# Tuning a nanobody against a 3-keto-disaccharide hydrolase domain

The target is a 3-keto-disaccharide hydrolase domain-containing protein.

Target sequence: MNKLILSVSLLLLAAGVQGQTRDNELTTQEQADGWQLLFNGKDLTGWKTTRGISPNEDWQIADGVLSVRPETKGHRDIISDEQYSDFDLRIDFKITKGANSGIKYFFTNYEEGGWLGPEYQIIDNQNHPDAKLGLHGNRQLSTLYDLLPVTNKVAIKVGEWNQARIVAHGSKVTHYVNGQEVLTYDRKSPEFEQARELSKFKEVKPSFGSINKGHILLQDHGDVVFFKNIKIKSL

Starting nanobody, numbered sequentially along the chain: EVQLVESGGGLVQPGRSLTLSCAASGFTISNRDLGWYRQAPGKQRELVAAIANGVTYYADSVKGRFTISRDNAKNSIYLQMNSLRPEDTALYYCAADLGLGRDDYWGQGTQVTVSS

Backbone model:
Amino acid sequence: MNKLILSVSLLLLAAGVQGQTRDNELTTQEQADGWQLLFNGKDLTGWKTTRGISPNEDWQIADGVLSVRPETKGHRDIISDEQYSDFDLRIDFKITKGANSGIKYFFTNYEEGGWLGPEYQIIDNQNHPDAKLGLHGNRQLSTLYDLLPVTNKVAIKVGEWNQARIVAHGSKVTHYVNGQEVLTYDRKSPEFEQARELSKFKEVKPSFGSINKGHILLQDHGDVVFFKNIKIKSL
Amino acid sequence: EVQLVESGGGLVQPGRSLTLSCAASGFTISNRDLGWYRQAPGKQRELVAAIANGVTYYADSVKGRFTISRDNAKNSIYLQMNSLRPEDTALYYCAADLGLGRDDYWGQGTQVTVSS
Repeated sequence: MNKLILSVSLLLLAAGVQGQTRDNELTTQEQADGWQLLFNGKDLTGWKTTRGISPNEDWQIADGVLSVRPETKGHRDIISDEQYSDFDLRIDFKITKGANSGIKYFFTNYEEGGWLGPEYQIIDNQNHPDAKLGLHGNRQLSTLYDLLPVTNKVAIKVGEWNQARIVAHGSKVTHYVNGQEVLTYDRKSPEFEQARELSKFKEVKPSFGSINKGHILLQDHGDVVFFKNIKIKSL
Repeated sequence: EVQLVESGGGLVQPGRSLTLSCAASGFTISNRDLGWYRQAPGKQRELVAAIANGVTYYADSVKGRFTISRDNAKNSIYLQMNSLRPEDTALYYCAADLGLGRDDYWGQGTQVTVSS
């Protein structure tokens, strides 16, 4: 009886560790596949603000979860220290009601336009007014913000964890929600160029989206949004 | 230097109208997201009206009473507020998005007080 209880407890612990993804850890398969953590679950090592100011006023970490603090004024986006070109990026996120945030990639300084990058939109489509603006729904969840709408809508619920994924390889970029492809675009295509000309990025020089290397940015729009399991693989 | 300067606020009786103006300098308002926000004492700031890519938005509490507009030649944004109610009392801000994907540029605000 006592030895059986001990054996069951040890087996459950071993099965739990091997059979489940731990937050802010790589599985054995992910390590073998070349994945790296961008968020260690404890602090913002490897991240900085875009303005050279401490992110502590707007960002907090609790129980392995990175979040924007409530009641902030916003505008202390964090960017990765490293820059990336071809990559597979996965981020778990959870939104609050009416929240707005986003993931920018290829984030860099344009000669005319300032610091910019293509954006995987994170937003409460139902309760945030920006989701109702733009052309053809191109400001909604998981879109290429203000450029291209999704071609396959995936609904999420406020207060639930979801996974964003961005795969950039050559001139093609794919956005996913919860493992489903929602948008694929080609940064060199006529369709992308036409979208750019109708967007807030039309006057950016060099042409917006022509630069394929830059930081990963998590947006602080002043709304409470949660992140964990931020990992990237160079392709 | 980017600036947004609001004007036109004041004390008015319920049922009356006001027009708020916002003069932009240091950038051109064409092809920009433009909005009016308000913040009442003890409340969070809320978006009351916006223009983006020719599309307008109004909060339910002001729809049918408020109208946002812009004049590109004067580089100015307006909020026409009709049938004002005491609950419209707030500090009103205009805001612009300059291609950064966020509402970084705010004016200092203009006070609207609706009271008997």

Every complex here is modeled, and every binding outcome is a prediction, not a measurement.

## Round 1: A52I and Y57M

Pairing A52I with Y57M in CDR2 gives a predicted loss against the starting design, which remains the parent (the best design so far). In the parent, binder Ala52 rests on target Leu133 and binder Tyr57 on target Pro129, both in a helical patch. The variant has no reliable pose. Isoleucine may crowd the patch, or methionine may cover proline less well than a flat ring does.

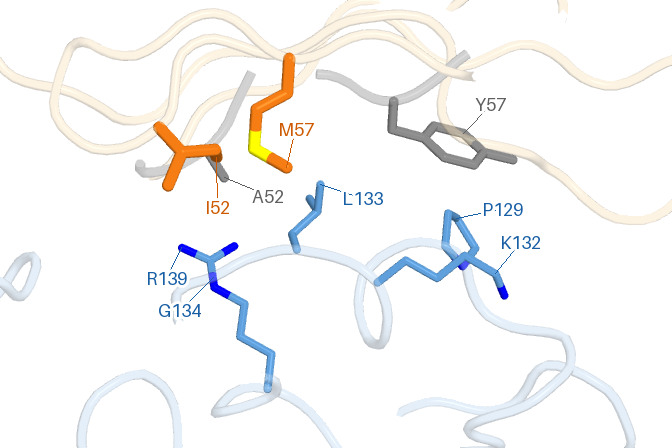
A52I and Y57M near target Pro129 and Leu133, with old side chains gray, new ones orange and target residues blue. In every panel, a dashed line is a polar contact in that particular model; a bond that most other predictions lack is treated as absent in the text.

## Round 2: Y57I

Y57I alone is predicted to bind more weakly. The complex cannot be placed with confidence, but the loss belongs to this one position. Hydrophobicity apparently is not enough: tyrosine's broad face probably suits target Pro129 better than a short, branched side chain.

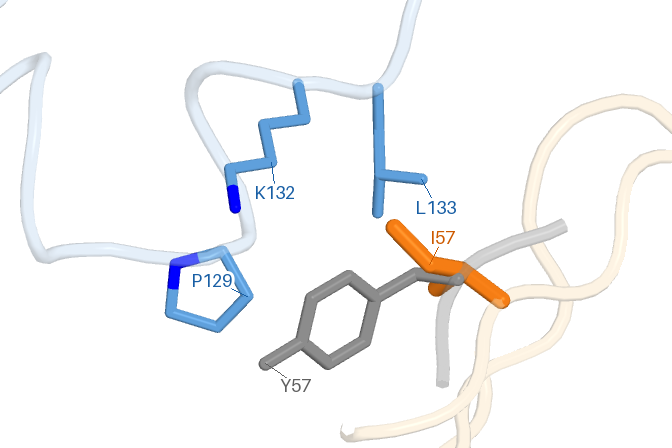
Y57I beside target Pro129, Lys132 and Leu133.

## Round 3: D33W and N53D

D33W with N53D brings a predicted loss. In the parent, CDR1's Asp33 forms salt bridges with target Arg139 and Lys200, while binder Asn53 touches target Leu135 and hydrogen-bonds to Asp146. No clear pose emerges. Tryptophan cannot make those bridges, and the new aspartate could repel Asp146, so either mutation may be responsible.

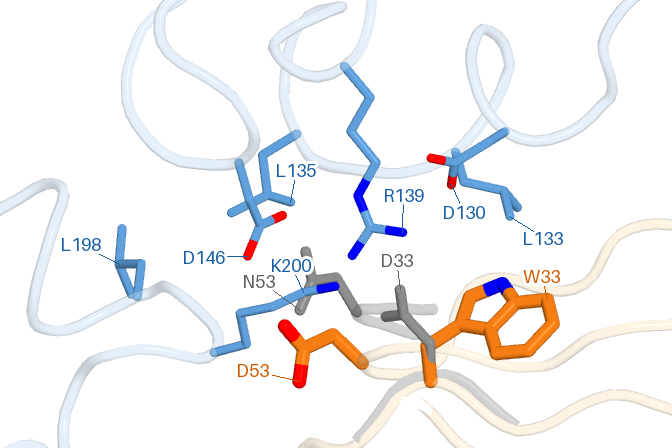
D33W and N53D overlaid on the parent's pose, near target Arg139, Asp146 and Lys200.

## Round 4: L100M and G101D

Predicted binding is essentially unchanged by L100M and G101D in CDR3, so the parent stays. Binder Leu100 grazes target Lys104 and Trp115, and methionine only grazes Lys200. Binder Gly101's backbone hydrogen bond to target Gln219 disappears, and aspartate finds no steady partner. New packing between binder Tyr57 and target Leu133 may compensate.

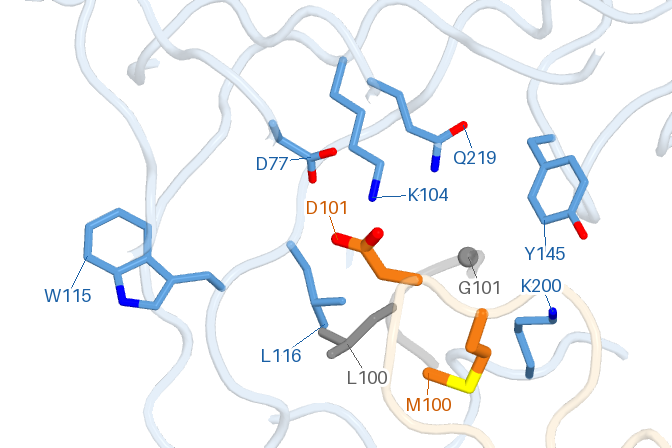
L100M and G101D near target Lys104, Trp115, Lys200 and Gln219.

## Round 5: A50G and G101N

With A50G and G101N, the nanobody is predicted to bind more weakly. Glycine removes the methyl group that binder Ala50 sets against target Leu133, while asparagine may restrict the CDR3 backbone that reaches target Gln219. The pose is uncertain, and the two effects cannot be separated.

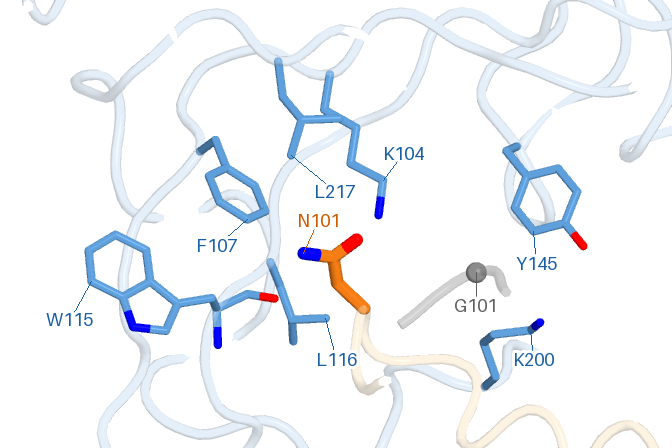
G101N overlaid on the parent's pose, near target Lys104, Tyr145 and Lys200.

## Round 6: D97T and L100F

A predicted loss follows from D97T and L100F. Binder Asp97 forms a salt bridge with target Lys200, which neutral threonine cannot keep. Phenylalanine also adds bulk where leucine hardly reaches the target. Without a dependable pose, the missing charge is only a plausible explanation.

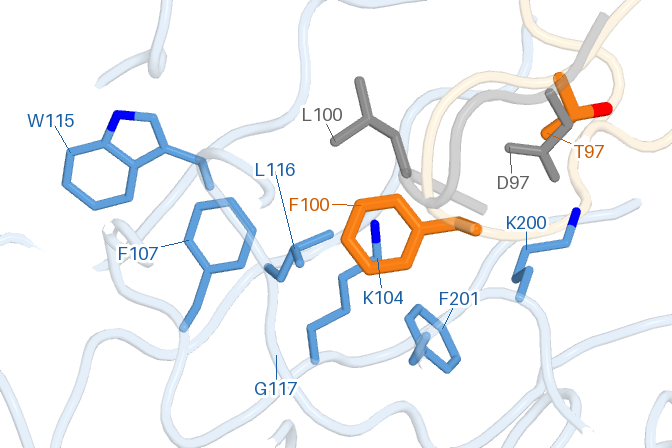
D97T and L100F near target Trp115, Lys200 and Phe201.

## Round 7: G99L and L100S

G99L and L100S produce a large predicted gain, and both enter the parent. Binder Gly99 only brushes target Leu116 and Lys200, whereas Leu99 packs against Lys200 and Phe201. Binder Ser100 stays peripheral, skimming target Gly113.

Leucine plausibly buries the target's aromatic ring and the lysine's hydrocarbon stem, though serine may contribute too. The gain comes even as binder Arg102 leaves target His75 and approaches the like-charged Lys104.

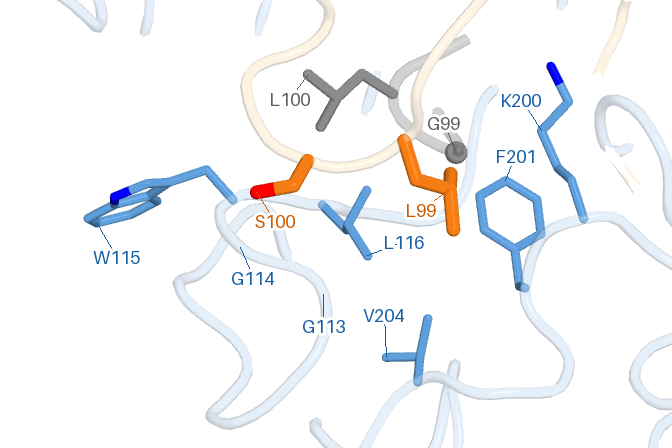
G99L and L100S near target Gly113, Lys200 and Phe201.

## Round 8: D97I and S100G

The D97I and S100G variant is predicted to bind far more weakly. Its placement is unresolved, but isoleucine cannot replace binder Asp97's salt bridge to target Lys200, and glycine may loosen CDR3. Both variants lacking Asp97 fare worse, which suggests its charge matters, although each carries a second mutation.

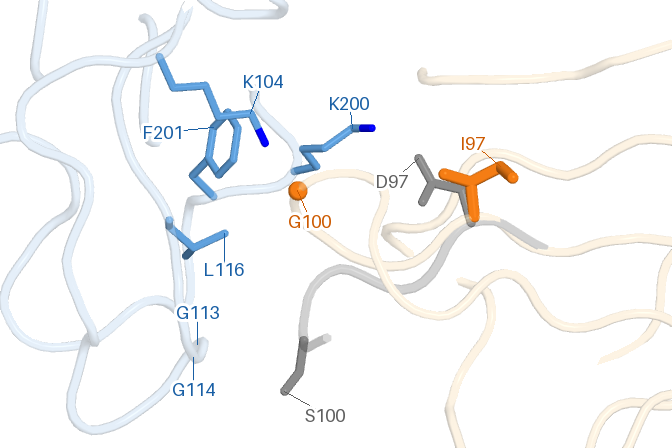
D97I and S100G overlaid on the parent's pose, near target Gly113, Lys200 and Phe201.

## Round 9: G54V

G54V is predicted to bind more tightly and is carried forward. Binder Gly54 has no steady contact, while valine lightly touches target Leu135. Its neighbors change more: binder Val55 now packs against Leu135, and binder Asn53 hydrogen-bonds to the backbone of target Leu198. Valine may help by settling CDR2, outweighing the loss of binder Leu99's contact with target Phe201.

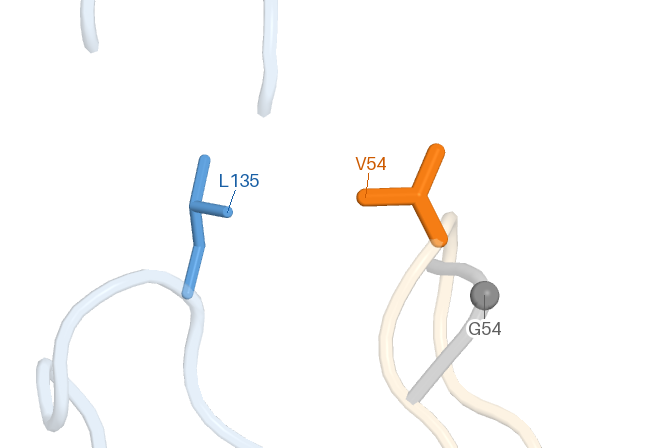
G54V beside target Leu135.

## Round 10: A52P and N53D

Combining A52P and N53D causes a large predicted loss. The parent uses Ala52 against target Leu133 and Asn53 against the backbone of target Leu198, and the variant finds no convincing pose. Proline could distort the loop, while aspartate lacks asparagine's side-chain hydrogen-bond donor.

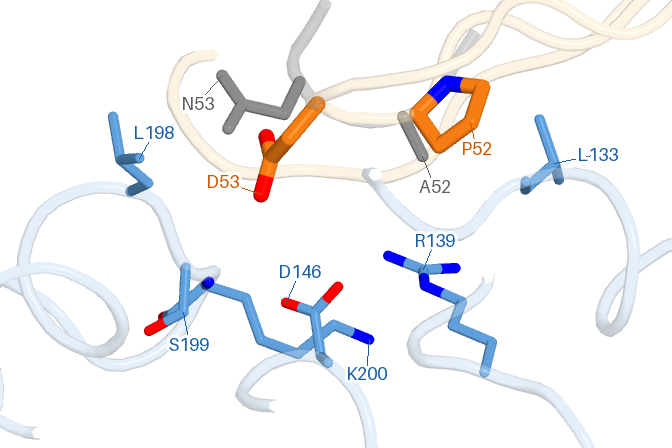
A52P and N53D overlaid on the parent's pose, near target Leu133, Asp146 and Leu198.

## Round 11: S100L

Restoring leucine with S100L gives a predicted loss. Binder Ser100 only skims target Tyr145, Lys200 and His221, whereas leucine packs against target Leu116, so the contacts do not explain the result. This single mutation does show that serine is favored here, and suggests it shares the credit for round 7.

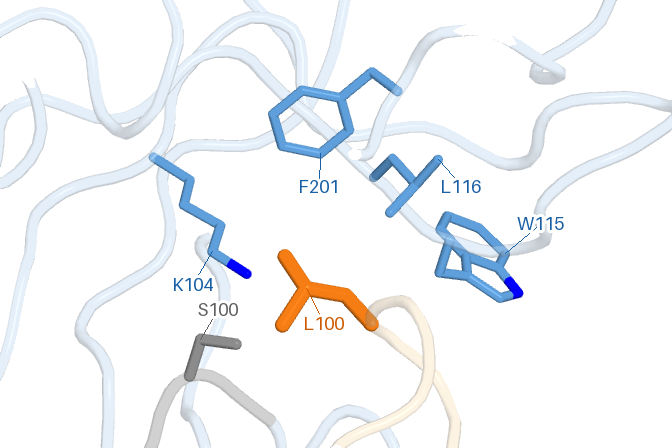
S100L near target Trp115 and Leu116, with the parent overlaid on the new pose.

## Round 12: N31E and V55S

N31E and V55S leave predicted binding about level, and neither is kept. Binder Asn31 packs against and hydrogen-bonds to target Lys202, while glutamate merely brushes that loop. Binder Val55 covers target Leu133 and Leu135; serine keeps Leu133 and adds packing and a backbone hydrogen bond with target Gly134.

The pose shifts, and binder Ala50 and Ala52 lose Leu133. In exchange, binder Val54 settles on Leu135, and the backbone of binder Gly101 hydrogen-bonds to target Arg51. These trades appear to cancel.

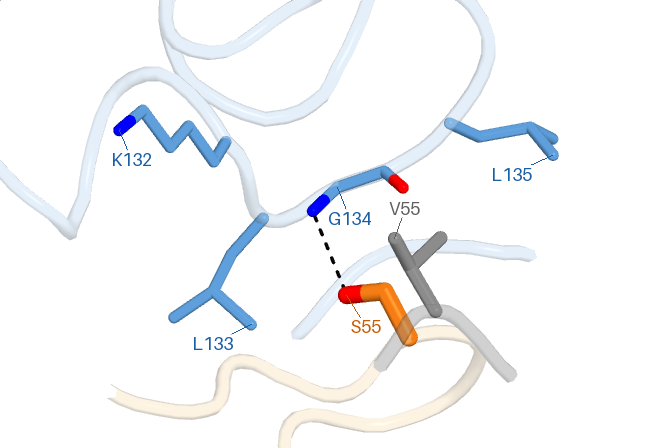
V55S beside target Leu133, Gly134 and Leu135.

## Round 13: G101D and D103F

G101D with D103F yields a predicted gain and becomes the parent. Binder Gly101 barely reaches target His75 and His221. Asp101 forms salt bridges with target Lys104 and Lys200, hydrogen-bonds to Gln219 and uses its backbone to bond with His221. The lysines probably offset repulsion from nearby target Glu119. Binder Leu99 also regains target Phe201, and binder Arg102 bonds to the backbone of target Asp220.

Binder position 103 has no steady contact before or after. The contacts point to Asp101, but it found no partner in round 4, so its value may depend on D103F or the other mutations kept since.

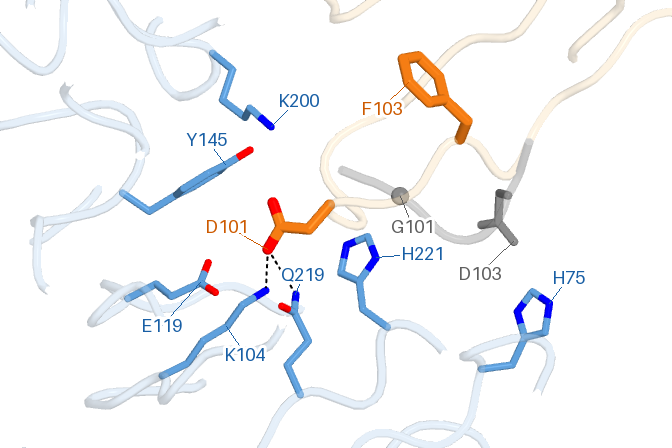
G101D and D103F with target Lys104, Lys200, Gln219 and His221.

## Round 14: Y57V and D104T

Y57V and D104T together are predicted to bind far more weakly. Binder Val57 touches the same target residues as tyrosine (Pro129, Lys132 and Leu133), though it presumably covers them less fully, in line with round 2. D104T may also hurt: binder Asp104's faint contact with target His75 vanishes, as does binder Arg102's hydrogen bond to the backbone of target Gly74.

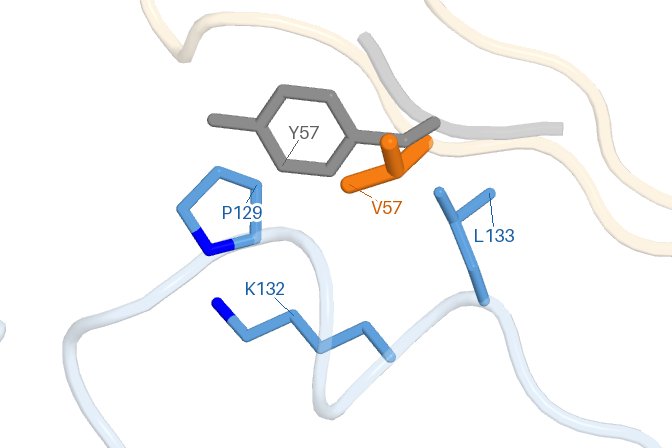
Y57V against target Pro129, Lys132 and Leu133.

## Round 15: D33Y and V55Q

For D33Y and V55Q, the predicted loss is large. No trustworthy pose is available, but tyrosine removes the charge that pairs with target Arg139 and Lys200, and glutamine brings a long polar group to target Leu133 and Leu135. Serine's tolerance at position 55 makes D33Y the likelier cause, without proving it.

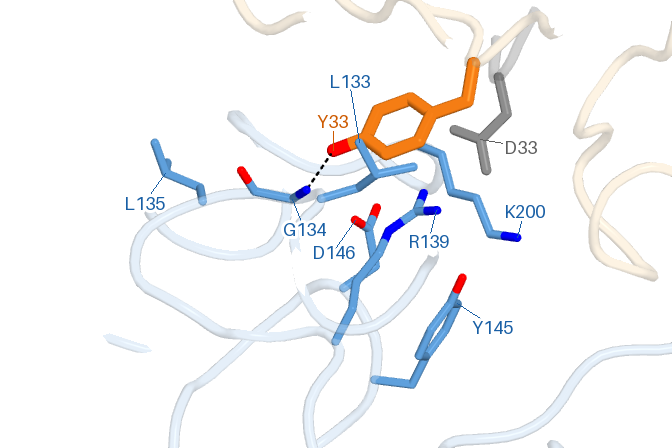
D33Y near target Leu133, Arg139 and Lys200.

## What this target wants

The best design is the round 13 variant, carrying G54V, G99L, L100S, G101D and D103F. It is predicted to bind far more tightly than the start, with a confidently modeled interface.

Final sequence: EVQLVESGGGLVQPGRSLTLSCAASGFTISNRDLGWYRQAPGKQRELVAAIANVVTYYADSVKGRFTISRDNAKNSIYLQMNSLRPEDTALYYCAADLLSDRFDYWGQGTQVTVSS

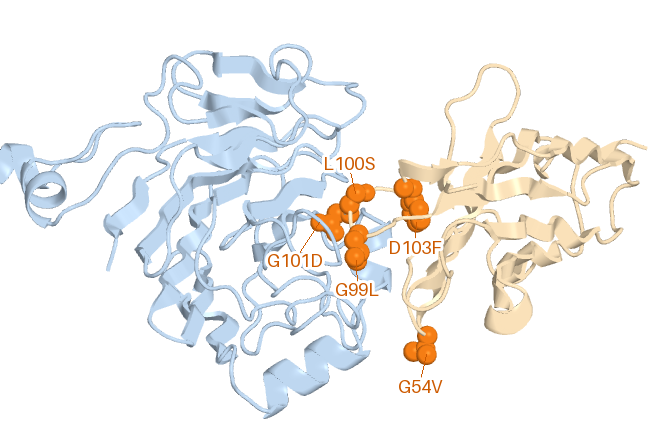
The final complex, with the target pale blue, the binder pale orange and side chains that differ from the start as orange spheres.

The predictions favor acidic side chains around target Lys200. Binder Asp33, Asp97 and Asp101 all pair with it, with Asp33 also reaching target Arg139 and Asp101 target Lys104. Alongside them, binder Leu99 supplies hydrophobic cover for target Lys200 and Phe201, and binder Arg102 pairs with target Asp77.

On the target patch from Pro129 to Leu135, the favored binder surface is largely nonpolar: aromatic Tyr57, small Ala50 and Ala52, framework Leu47, and valines at 54 and 55. Neutral Asn53 adds a hydrogen bond to the target backbone.

The clearest things to avoid are trading the binder's Tyr57 ring for an aliphatic side chain and putting leucine in place of Ser100. Paired mutations also argue, less directly, against removing the charge at 33 or 97, adding an acid at 53, or replacing the alanines at 50 and 52.